# An antibody Fv against the helical face of Nyssorhynchus SRP9

A methionine lay exposed on the helical face of the signal recognition particle 9 kDa protein (SRP9) from Nyssorhynchus. Aromatic and aliphatic side chains surrounded it, and the same face carried a run of glutamates and a cluster of basic residues. Variants of an antibody Fv were compared against this site, each made by one mutation of the running best. All structures and binding effects described here were computed, and none was measured.

Target sequence: MVFVKSWEDFEIAAENMYMANPCQCRFTMKYTHARGAVVLKLTDNSKCVQYKTEVLSELKRIEKFSGNLIQMMASRE

Starting Fv: VH: QVQLVQSGAEVKKPGASVKVSCKAFGYNFRSHGIHWVRQAPGQGLEWVGWISNNNGKTNYAQKFQGRVTMTRDTSISTAYMELSRLRSDDTAVYYCARRRIFRNALAIWGQGTMVTVSS VL: DIQMTQSPSSVSASVGDRVTIACRASESIDDDLNWYQQRPGKAPQLLIYAAKRLQSGVPSRFSGSGSGTDFTLTINSLQPEDFATYYCQQDDERPFTFGGGTKLEIK

The predicted pose of the binder on its target:
Amino acid sequence: MVFVKSWEDFEIAAENMYMANPCQCRFTMKYTHARGAVVLKLTDNSKCVQYKTEVLSELKRIEKFSGNLIQMMASRE
Amino acid sequence: QVQLVQSGAEVKKPGASVKVSCKAFGYNFRSHGIHWVRQAPGQGLEWVGWISNNNGKTNYAQKFQGRVTMTRDTSISTAYMELSRLRSDDTAVYYCARRRIFRNALAIWGQGTMVTVSS
Amino acid sequence: DIQMTQSPSSVSASVGDRVTIACRASESIDDDLNWYQQRPGKAPQLLIYAAKRLQSGVPSRFSGSGSGTDFTLTINSLQPEDFATYYCQQDDERPFTFGGGTKLEIK
Repeated sequence: MVFVKSWEDFEIAAENMYMANPCQCRFTMKYTHARGAVVLKLTDNSKCVQYKTEVLSELKRIEKFSGNLIQMMASRE
Repeated sequence: QVQLVQSGAEVKKPGASVKVSCKAFGYNFRSHGIHWVRQAPGQGLEWVGWISNNNGKTNYAQKFQGRVTMTRDTSISTAYMELSRLRSDDTAVYYCARRRIFRNALAIWGQGTMVTVSS
Repeated sequence: DIQMTQSPSSVSASVGDRVTIACRASESIDDDLNWYQQRPGKAPQLLIYAAKRLQSGVPSRFSGSGSGTDFTLTINSLQPEDFATYYCQQDDERPFTFGGGTKLEIK
């Protein structure tokens, strides 16, 4: 498991992973109430990339990314 | 190889309609929508609209609302833009384009279709 | 609609020069700013996305910077193939809007 330190790095790594294995990728978004943190994870069962943030101002761009990714994943099926 | 190939140049009279095609190669057509952008001679770029190739949903710039219709045929991986009630200021090169996977930047462009509207 | 103001409208420069092009958005667009290069008679080509990320195959002499409303494109060590028109474009909200363009000419 690898946590990337910046949103920018997460987006790039997620795009590369999705392009390589679009049908095998799974995406999760988890909110941990106790810490007020959001964790995003993309995995294709052999590789995994994660990003964690406690910064509320980042939620808007995370929602845009997540919505776009979910739409992409839904159309491959 | 990912590419978009557009139909040939058109010459139309004012009041007519034009339909430009954009055929996709090298990727899953339904996974990506198509944007349409035009450029009048010697001028800048203007976004016309977008269509989802998956479900056919559209979004048009207000300037074109009521005159533009975007459609697609998923069986031949082809998107279409039809512009009606043509005016001389609709003379432009019309491009189709596809965005990046995770960002809306337009990474893949068709070669352009010149539409000339003259009396 | 978000207006994109691009400056200068044209610039003359020599091979090897460093050129900077500015783009300003009428409201904050975070990093949703793209740069395109258009050679005469050709379709635009994506150069930079997300304000500062290089599109695949773009030479490293190109760089982008900025966030919010003020953005720049920089070309270090200008090459003959760089003489073209450059457009900025926001993709924060539809309609997507473009700057007026900057024509880069050989001096």

Residues are numbered sequentially along each chain, without an antibody numbering scheme.

## Around target M72 and K64

The first design, heavy-chain R99A, shortened a CDR-H3 arginine that only grazed target N68 and the methionine, M72. It scored about level with the starting Fv, which remained the running best. The alanine made no lasting contact, while heavy-chain R30 gained a backbone hydrogen bond to target S75. In this background the arginine apparently contributed little.

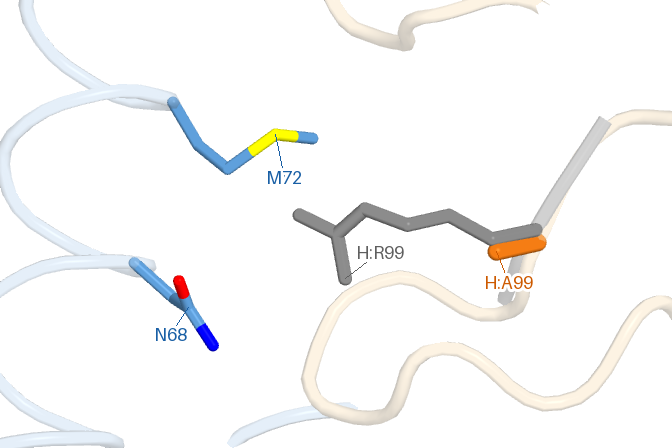
Heavy-chain R99A beside target N68 and M72, with the old side chain in gray, the new one in orange and target residues in blue. The close-ups each come from a single predicted structure, whose polar contacts are dashed; the text follows the consensus of the predictions, so the two can differ.

In CDR-H1, heavy-chain S31A removed the hydroxyl from a serine that brushed target M72 and S75. The predicted effect was neutral, and the serine stayed. Alanine kept only a faint contact with S75, suggesting that little depended on the hydroxyl at this stage.

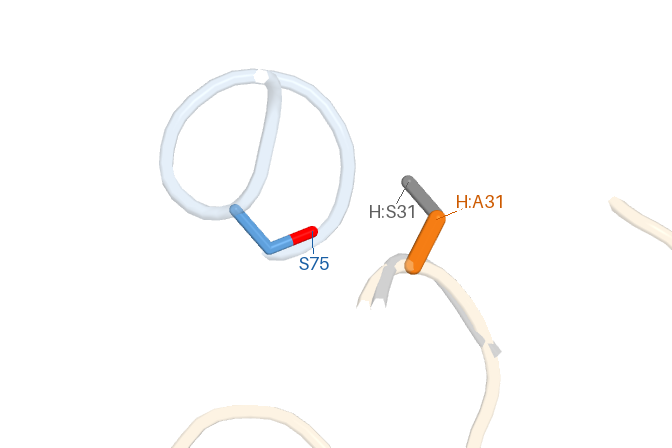
Heavy-chain S31A near target S75.

Light-chain D32E lengthened a CDR-L1 aspartate that formed a salt bridge with target K64. This design scored about the same as the running best and was not kept. Glutamate made the same bridge, probably because the flexible lysine could meet a carboxylate at either distance.

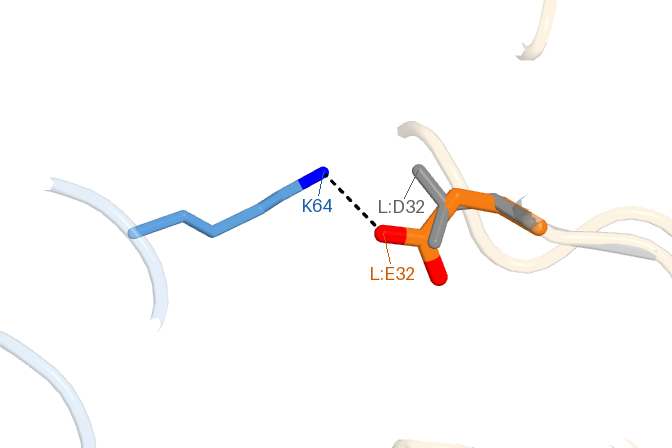
Light-chain D32E opposite target K64.

## The acidic stretch and the hydrophobic patch

Heavy-chain R103M replaced a CDR-H3 arginine, salt-bridged to target E11, with a long uncharged side chain. It scored below the running best. The modelled complex was too uncertain to assign contacts to the methionine, but loss of the charge pair was a plausible cause.

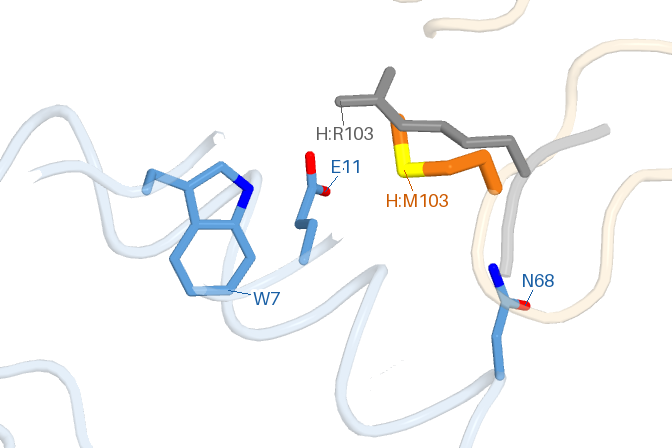
Heavy-chain R103M with target W7, E11 and N68.

Heavy-chain H32Y exchanged a CDR-H1 histidine resting against target M72 for a larger aromatic residue. The predicted effect was positive, and this design became the running best. Tyrosine still lay against M72, and neighbouring contacts appeared: heavy-chain S31 hydrogen-bonded to target S75, heavy-chain R99 settled against target N68, and heavy-chain F102 reached M72. Methionine associates well with aromatic faces, and the larger ring may have seated the surrounding loops more closely.

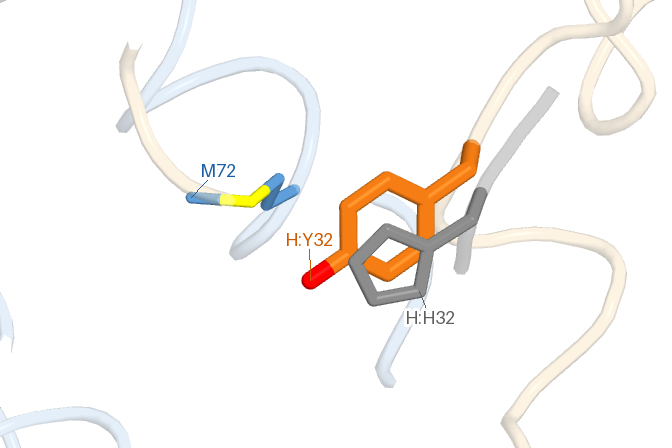
Heavy-chain H32Y against target M72.

In CDR-L2, light-chain R53D reversed the charge of another arginine paired with target E11. The design scored far below the running best. No reliable arrangement emerged for the aspartate, although a carboxylate facing target E8 and E11 would be expected to turn attraction into repulsion.

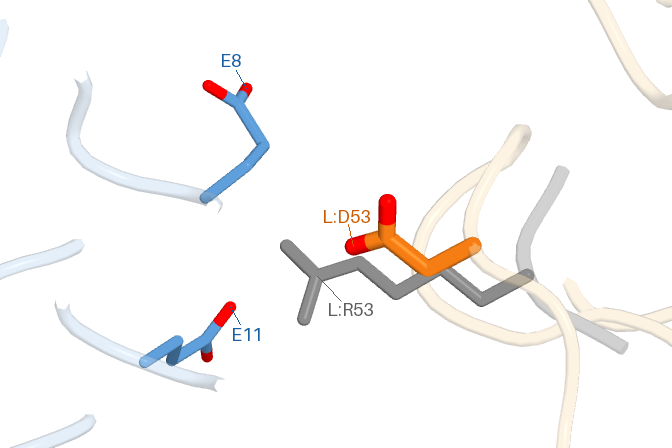
Light-chain R53D with target E8 and E11.

## CDR-H3 across the helices

Heavy-chain F102L altered a residue lodged among target A14, E15, Y18, F65, L69 and M72, with a backbone hydrogen bond to target N68. It scored above the running best and was carried forward with H32Y. Leucine gave up the Y18 contact but retained the others. The contacts alone did not explain the gain, though a smaller, branched side chain may have fitted the hollow with less strain.

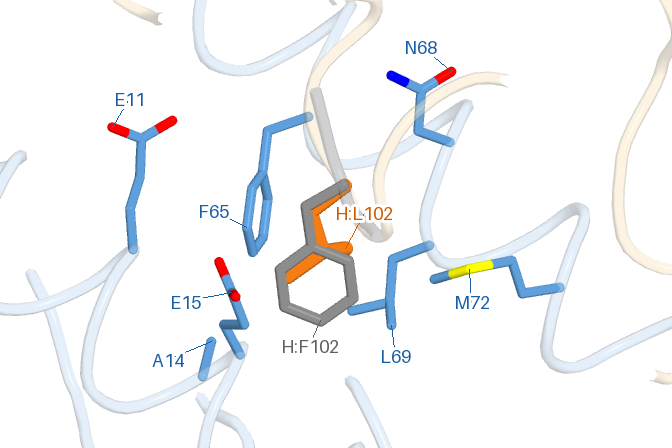
Heavy-chain F102L among target A14, E15, F65, N68, L69 and M72.

Heavy-chain R99G removed an arginine that by now leaned on target N68 and hydrogen-bonded to its backbone. The predicted effect was strongly negative. Glycine made no persistent contact, heavy-chain L102 lost target M72, and heavy-chain N104 lost its hydrogen bond to N68. New contacts from light-chain R53 to target E8 and I12 did not compensate. Alanine had been tolerated before the arginine engaged N68, so the position had probably become more important since then, and glycine may also have loosened the loop.

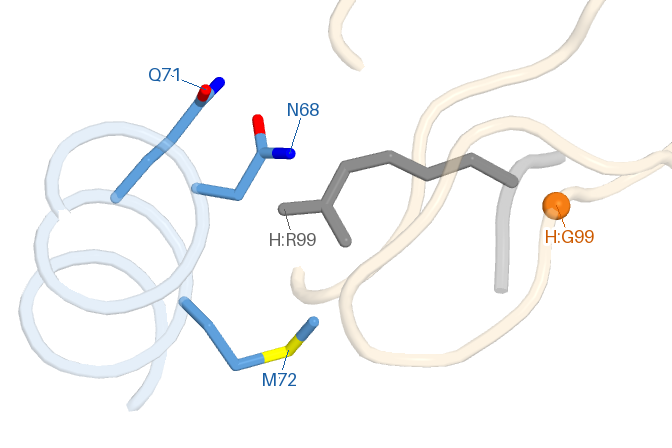
Heavy-chain R99G near target N68, Q71 and M72.

With heavy-chain R103H, an imidazole took the place of the guanidinium that paired with target E11. This design scored far below the running best. Histidine only skimmed target E11 and N68, the hydrogen bonds from heavy-chain R99 and L102 to N68 disappeared, and light-chain K52 lost its salt bridge to target E8. Light-chain D31 gained a bridge to target R61, and light-chain R53 met E8. Histidine, shorter and mostly neutral, was probably unable to anchor the loop as arginine had.

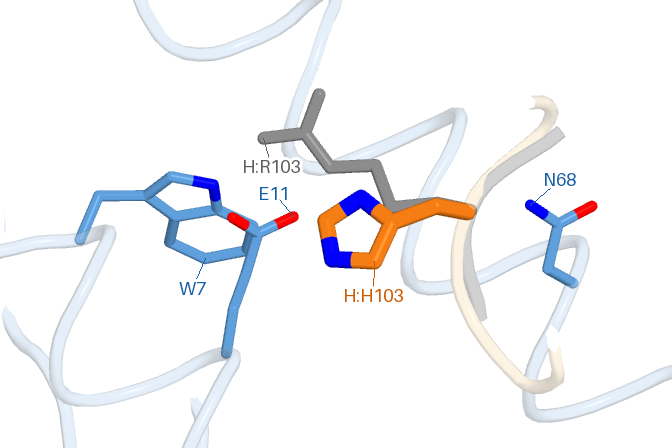
Heavy-chain R103H with target W7, E11 and N68.

Heavy-chain I101G deleted a side chain that lay across target E15, Y18, M19 and M72. The predicted effect was negligible, and isoleucine was retained. Glycine had only glancing contact with E15, M19 and M72. However, heavy-chain L102 gained a backbone hydrogen bond to E15 and contact with target N68, and light-chain R53 bridged to target E8. These adjustments may have offset the lost packing.

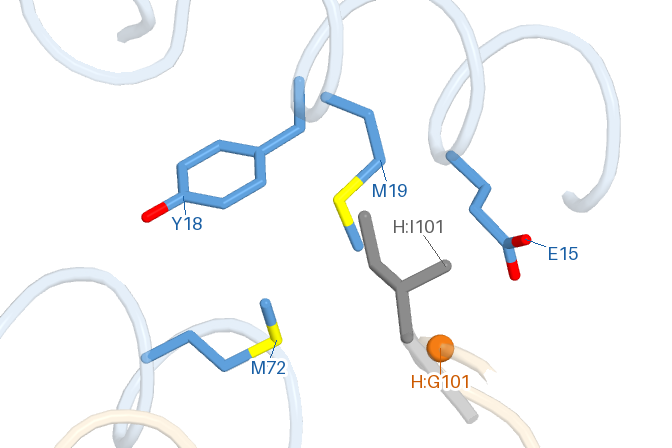
Heavy-chain I101G over target E15, Y18, M19 and M72.

## The flanking loops, CDR-L3 and CDR-H1

Light-chain D92W put an indole in place of a CDR-L3 aspartate that had a salt bridge to target K60 and a backbone hydrogen bond to target K64. It scored above the running best and joined heavy-chain H32Y/F102L. Tryptophan lay against K60 and kept the backbone bond, while light-chain E93 took over the bridge to K60 and light-chain D30 paired with target R61. A lysine offers a hydrocarbon stem as well as a charged tip, and this arrangement seemed to use both.

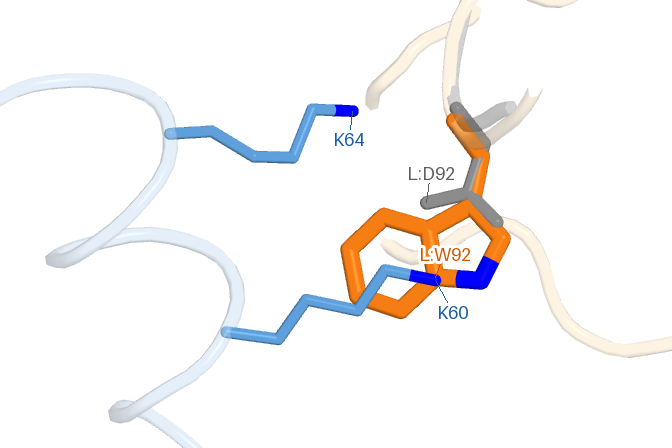
Light-chain D92W beside target K60 and K64.

Heavy-chain Y32F took the hydroxyl off the tyrosine covering target M72. The design scored on a par with the running best, which kept its tyrosine. Phenylalanine covered M72 too, and heavy-chain N28 and R30 gained hydrogen bonds to target S75. The earlier advantage over histidine therefore probably came from the six-membered ring.

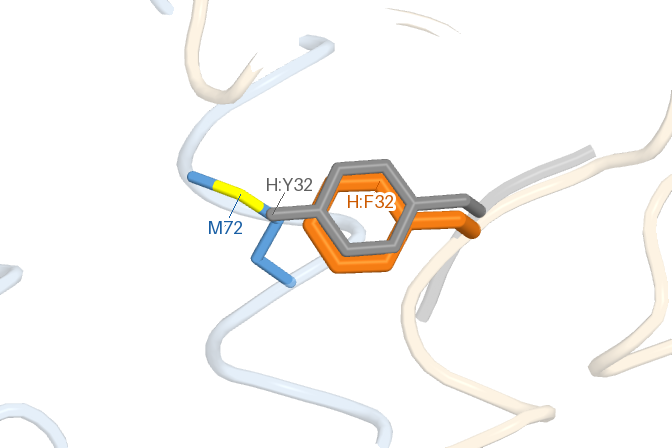
Heavy-chain Y32F against target M72.

## Between target E11 and N68

Heavy-chain R103D placed an acid where arginine had bridged to target E11. Its predicted effect was large and negative. The aspartate sat near target E15, light-chain D31 came close to target E8, and heavy-chain L102 lost both its backbone bond to target N68 and its contact with target M72, which heavy-chain S31 now touched. Repulsion between like charges probably added to the cost of the missing bridge.

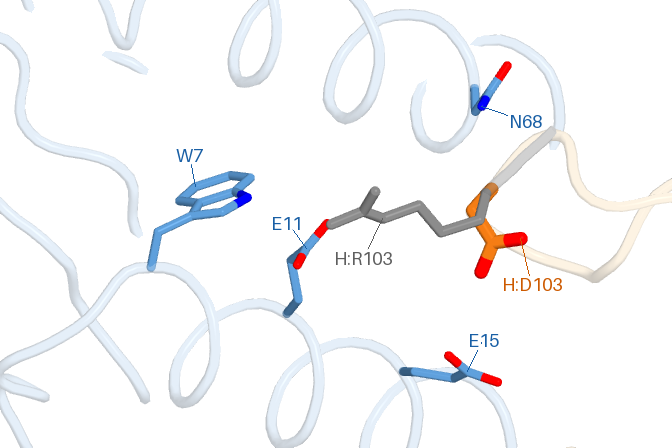
Heavy-chain R103D with target W7, E11, E15 and N68.

At the adjacent position, heavy-chain N104G removed an amide that hydrogen-bonded to target N68. It scored below the running best. Glycine held no stable contact and heavy-chain L102 slipped away from target M72, although light-chain W92 gained packing against target K64. The asparagine's bond may have helped to position the loop.

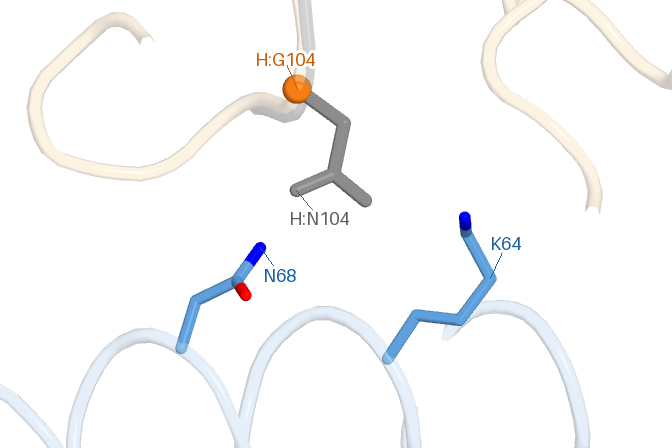
Heavy-chain N104G near target K64 and N68.

Heavy-chain R99Y substituted an aromatic ring for the arginine that lay along target N68 and bonded to its backbone. The result scored far below the running best. Tyrosine found no steady partner, heavy-chain L102 and N104 lost their hydrogen bonds to N68, and L102 lost target M72. Light-chain W92 again picked up packing against target K64. Taken with the glycine variant, this suggested that the loop now relied on arginine's reach and hydrogen bonding, which bulk could not replace.

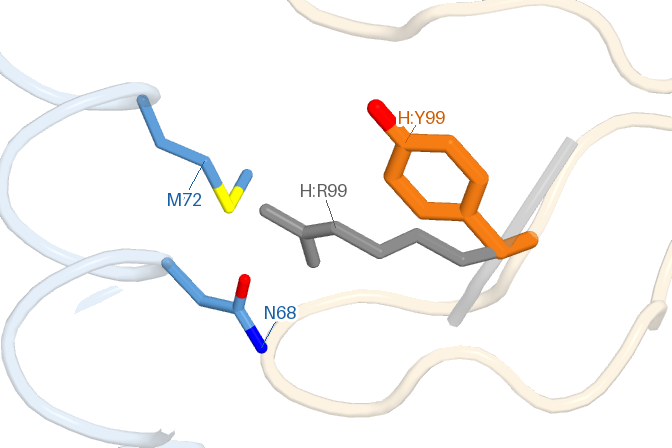
Heavy-chain R99Y near target N68 and M72.

## From the central hollow to the basic cluster

Heavy-chain L102F restored phenylalanine where leucine touched target E15, F65, L69 and M72 and made a backbone bond to target N68. The predicted effect was negative, so leucine stayed. The ring kept these contacts and added target A14 and Y18. Leucine had thus been preferred in two backgrounds, which suggested that fit mattered more here than breadth of contact.

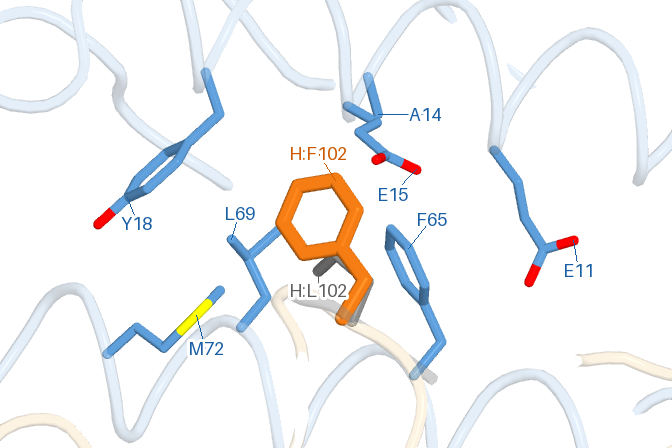
Heavy-chain L102F among target A14, E15, Y18, F65, L69 and M72.

Light-chain W92Q swapped an amide for the tryptophan that rested on target K60 and made a backbone bond to target K64. This design scored far below the running best. Glutamine made only slight contact with either lysine. The bridges from light-chain D30 to target R61 and from light-chain E93 to K60 were lost, while light-chain D91 gained one to K64. Glutamine offered neither aspartate's charge nor tryptophan's broad surface, which probably left it little hold on K60.

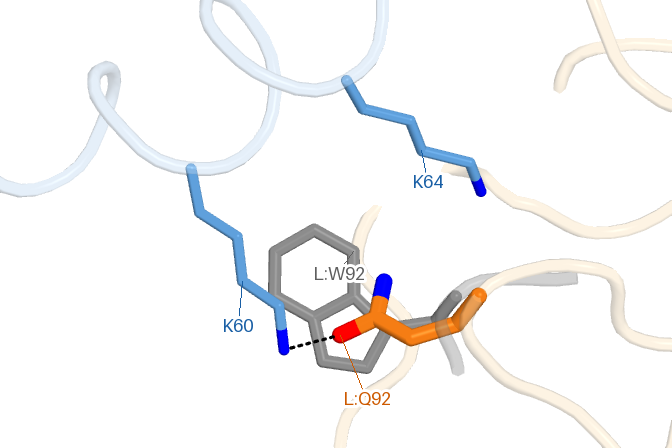
Light-chain W92Q beside target K60 and K64.

Heavy-chain N104L replaced the asparagine bonded to target N68 with a nonpolar residue of similar size. A strongly negative effect was predicted. Leucine pressed against N68 and heavy-chain R99 lost its packing there. Gains from heavy-chain R30 and N54 to target S75, and from light-chain D91 to target K64, did not make up the difference. Like glycine, leucine lacked the amide, and it may also have crowded the arginine.

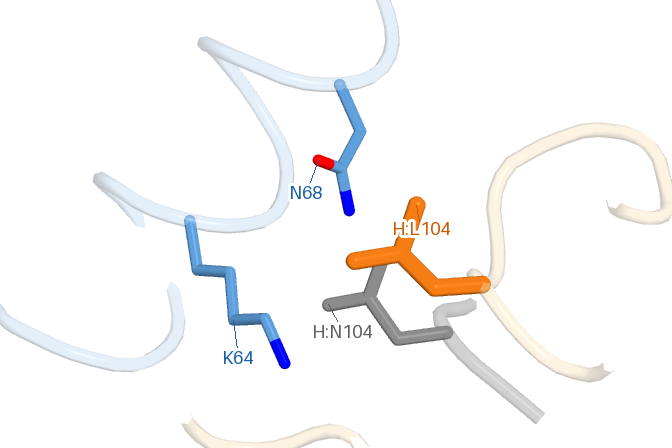
Heavy-chain N104L near target K64 and N68.

## The whole interface

The best design overall combined heavy-chain H32Y/F102L with light-chain D92W. It scored far above the starting Fv, and its interface was predicted with moderate confidence.

Final Fv: VH: QVQLVQSGAEVKKPGASVKVSCKAFGYNFRSYGIHWVRQAPGQGLEWVGWISNNNGKTNYAQKFQGRVTMTRDTSISTAYMELSRLRSDDTAVYYCARRRILRNALAIWGQGTMVTVSS VL: DIQMTQSPSSVSASVGDRVTIACRASESIDDDLNWYQQRPGKAPQLLIYAAKRLQSGVPSRFSGSGSGTDFTLTINSLQPEDFATYYCQQDWERPFTFGGGTKLEIK

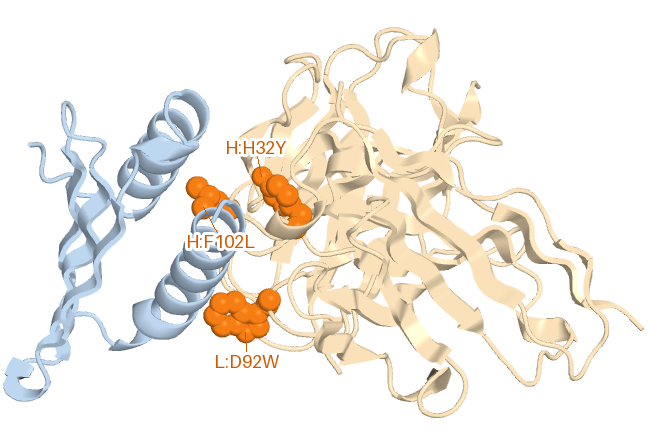
The final complex, with the target in pale blue, the Fv in pale orange and the side chains that differ from the start as orange spheres.

On the hydrophobic patch, the predictions favored tyrosine or phenylalanine at heavy-chain 32 against target M72, and leucine over phenylalanine at heavy-chain 102, beside target F65 and L69. Facing target E11, they favored arginine at heavy-chain 103 and light-chain 53. Around target N68, they favored the hydrogen bonds of heavy-chain N104 and, in designs carrying H32Y, heavy-chain R99. The basic cluster was best met by tryptophan at light-chain 92, with acidic neighbours pairing with target K60, R61 and K64.

Heavy-chain 31 and 101 tolerated smaller residues, and light-chain 32 accepted either acid. The changes to avoid, by these predictions, were acids opposite the target's glutamates, uncharged replacements at heavy-chain 103, glutamine at light-chain 92, and substitutions that broke the hydrogen bonds around target N68.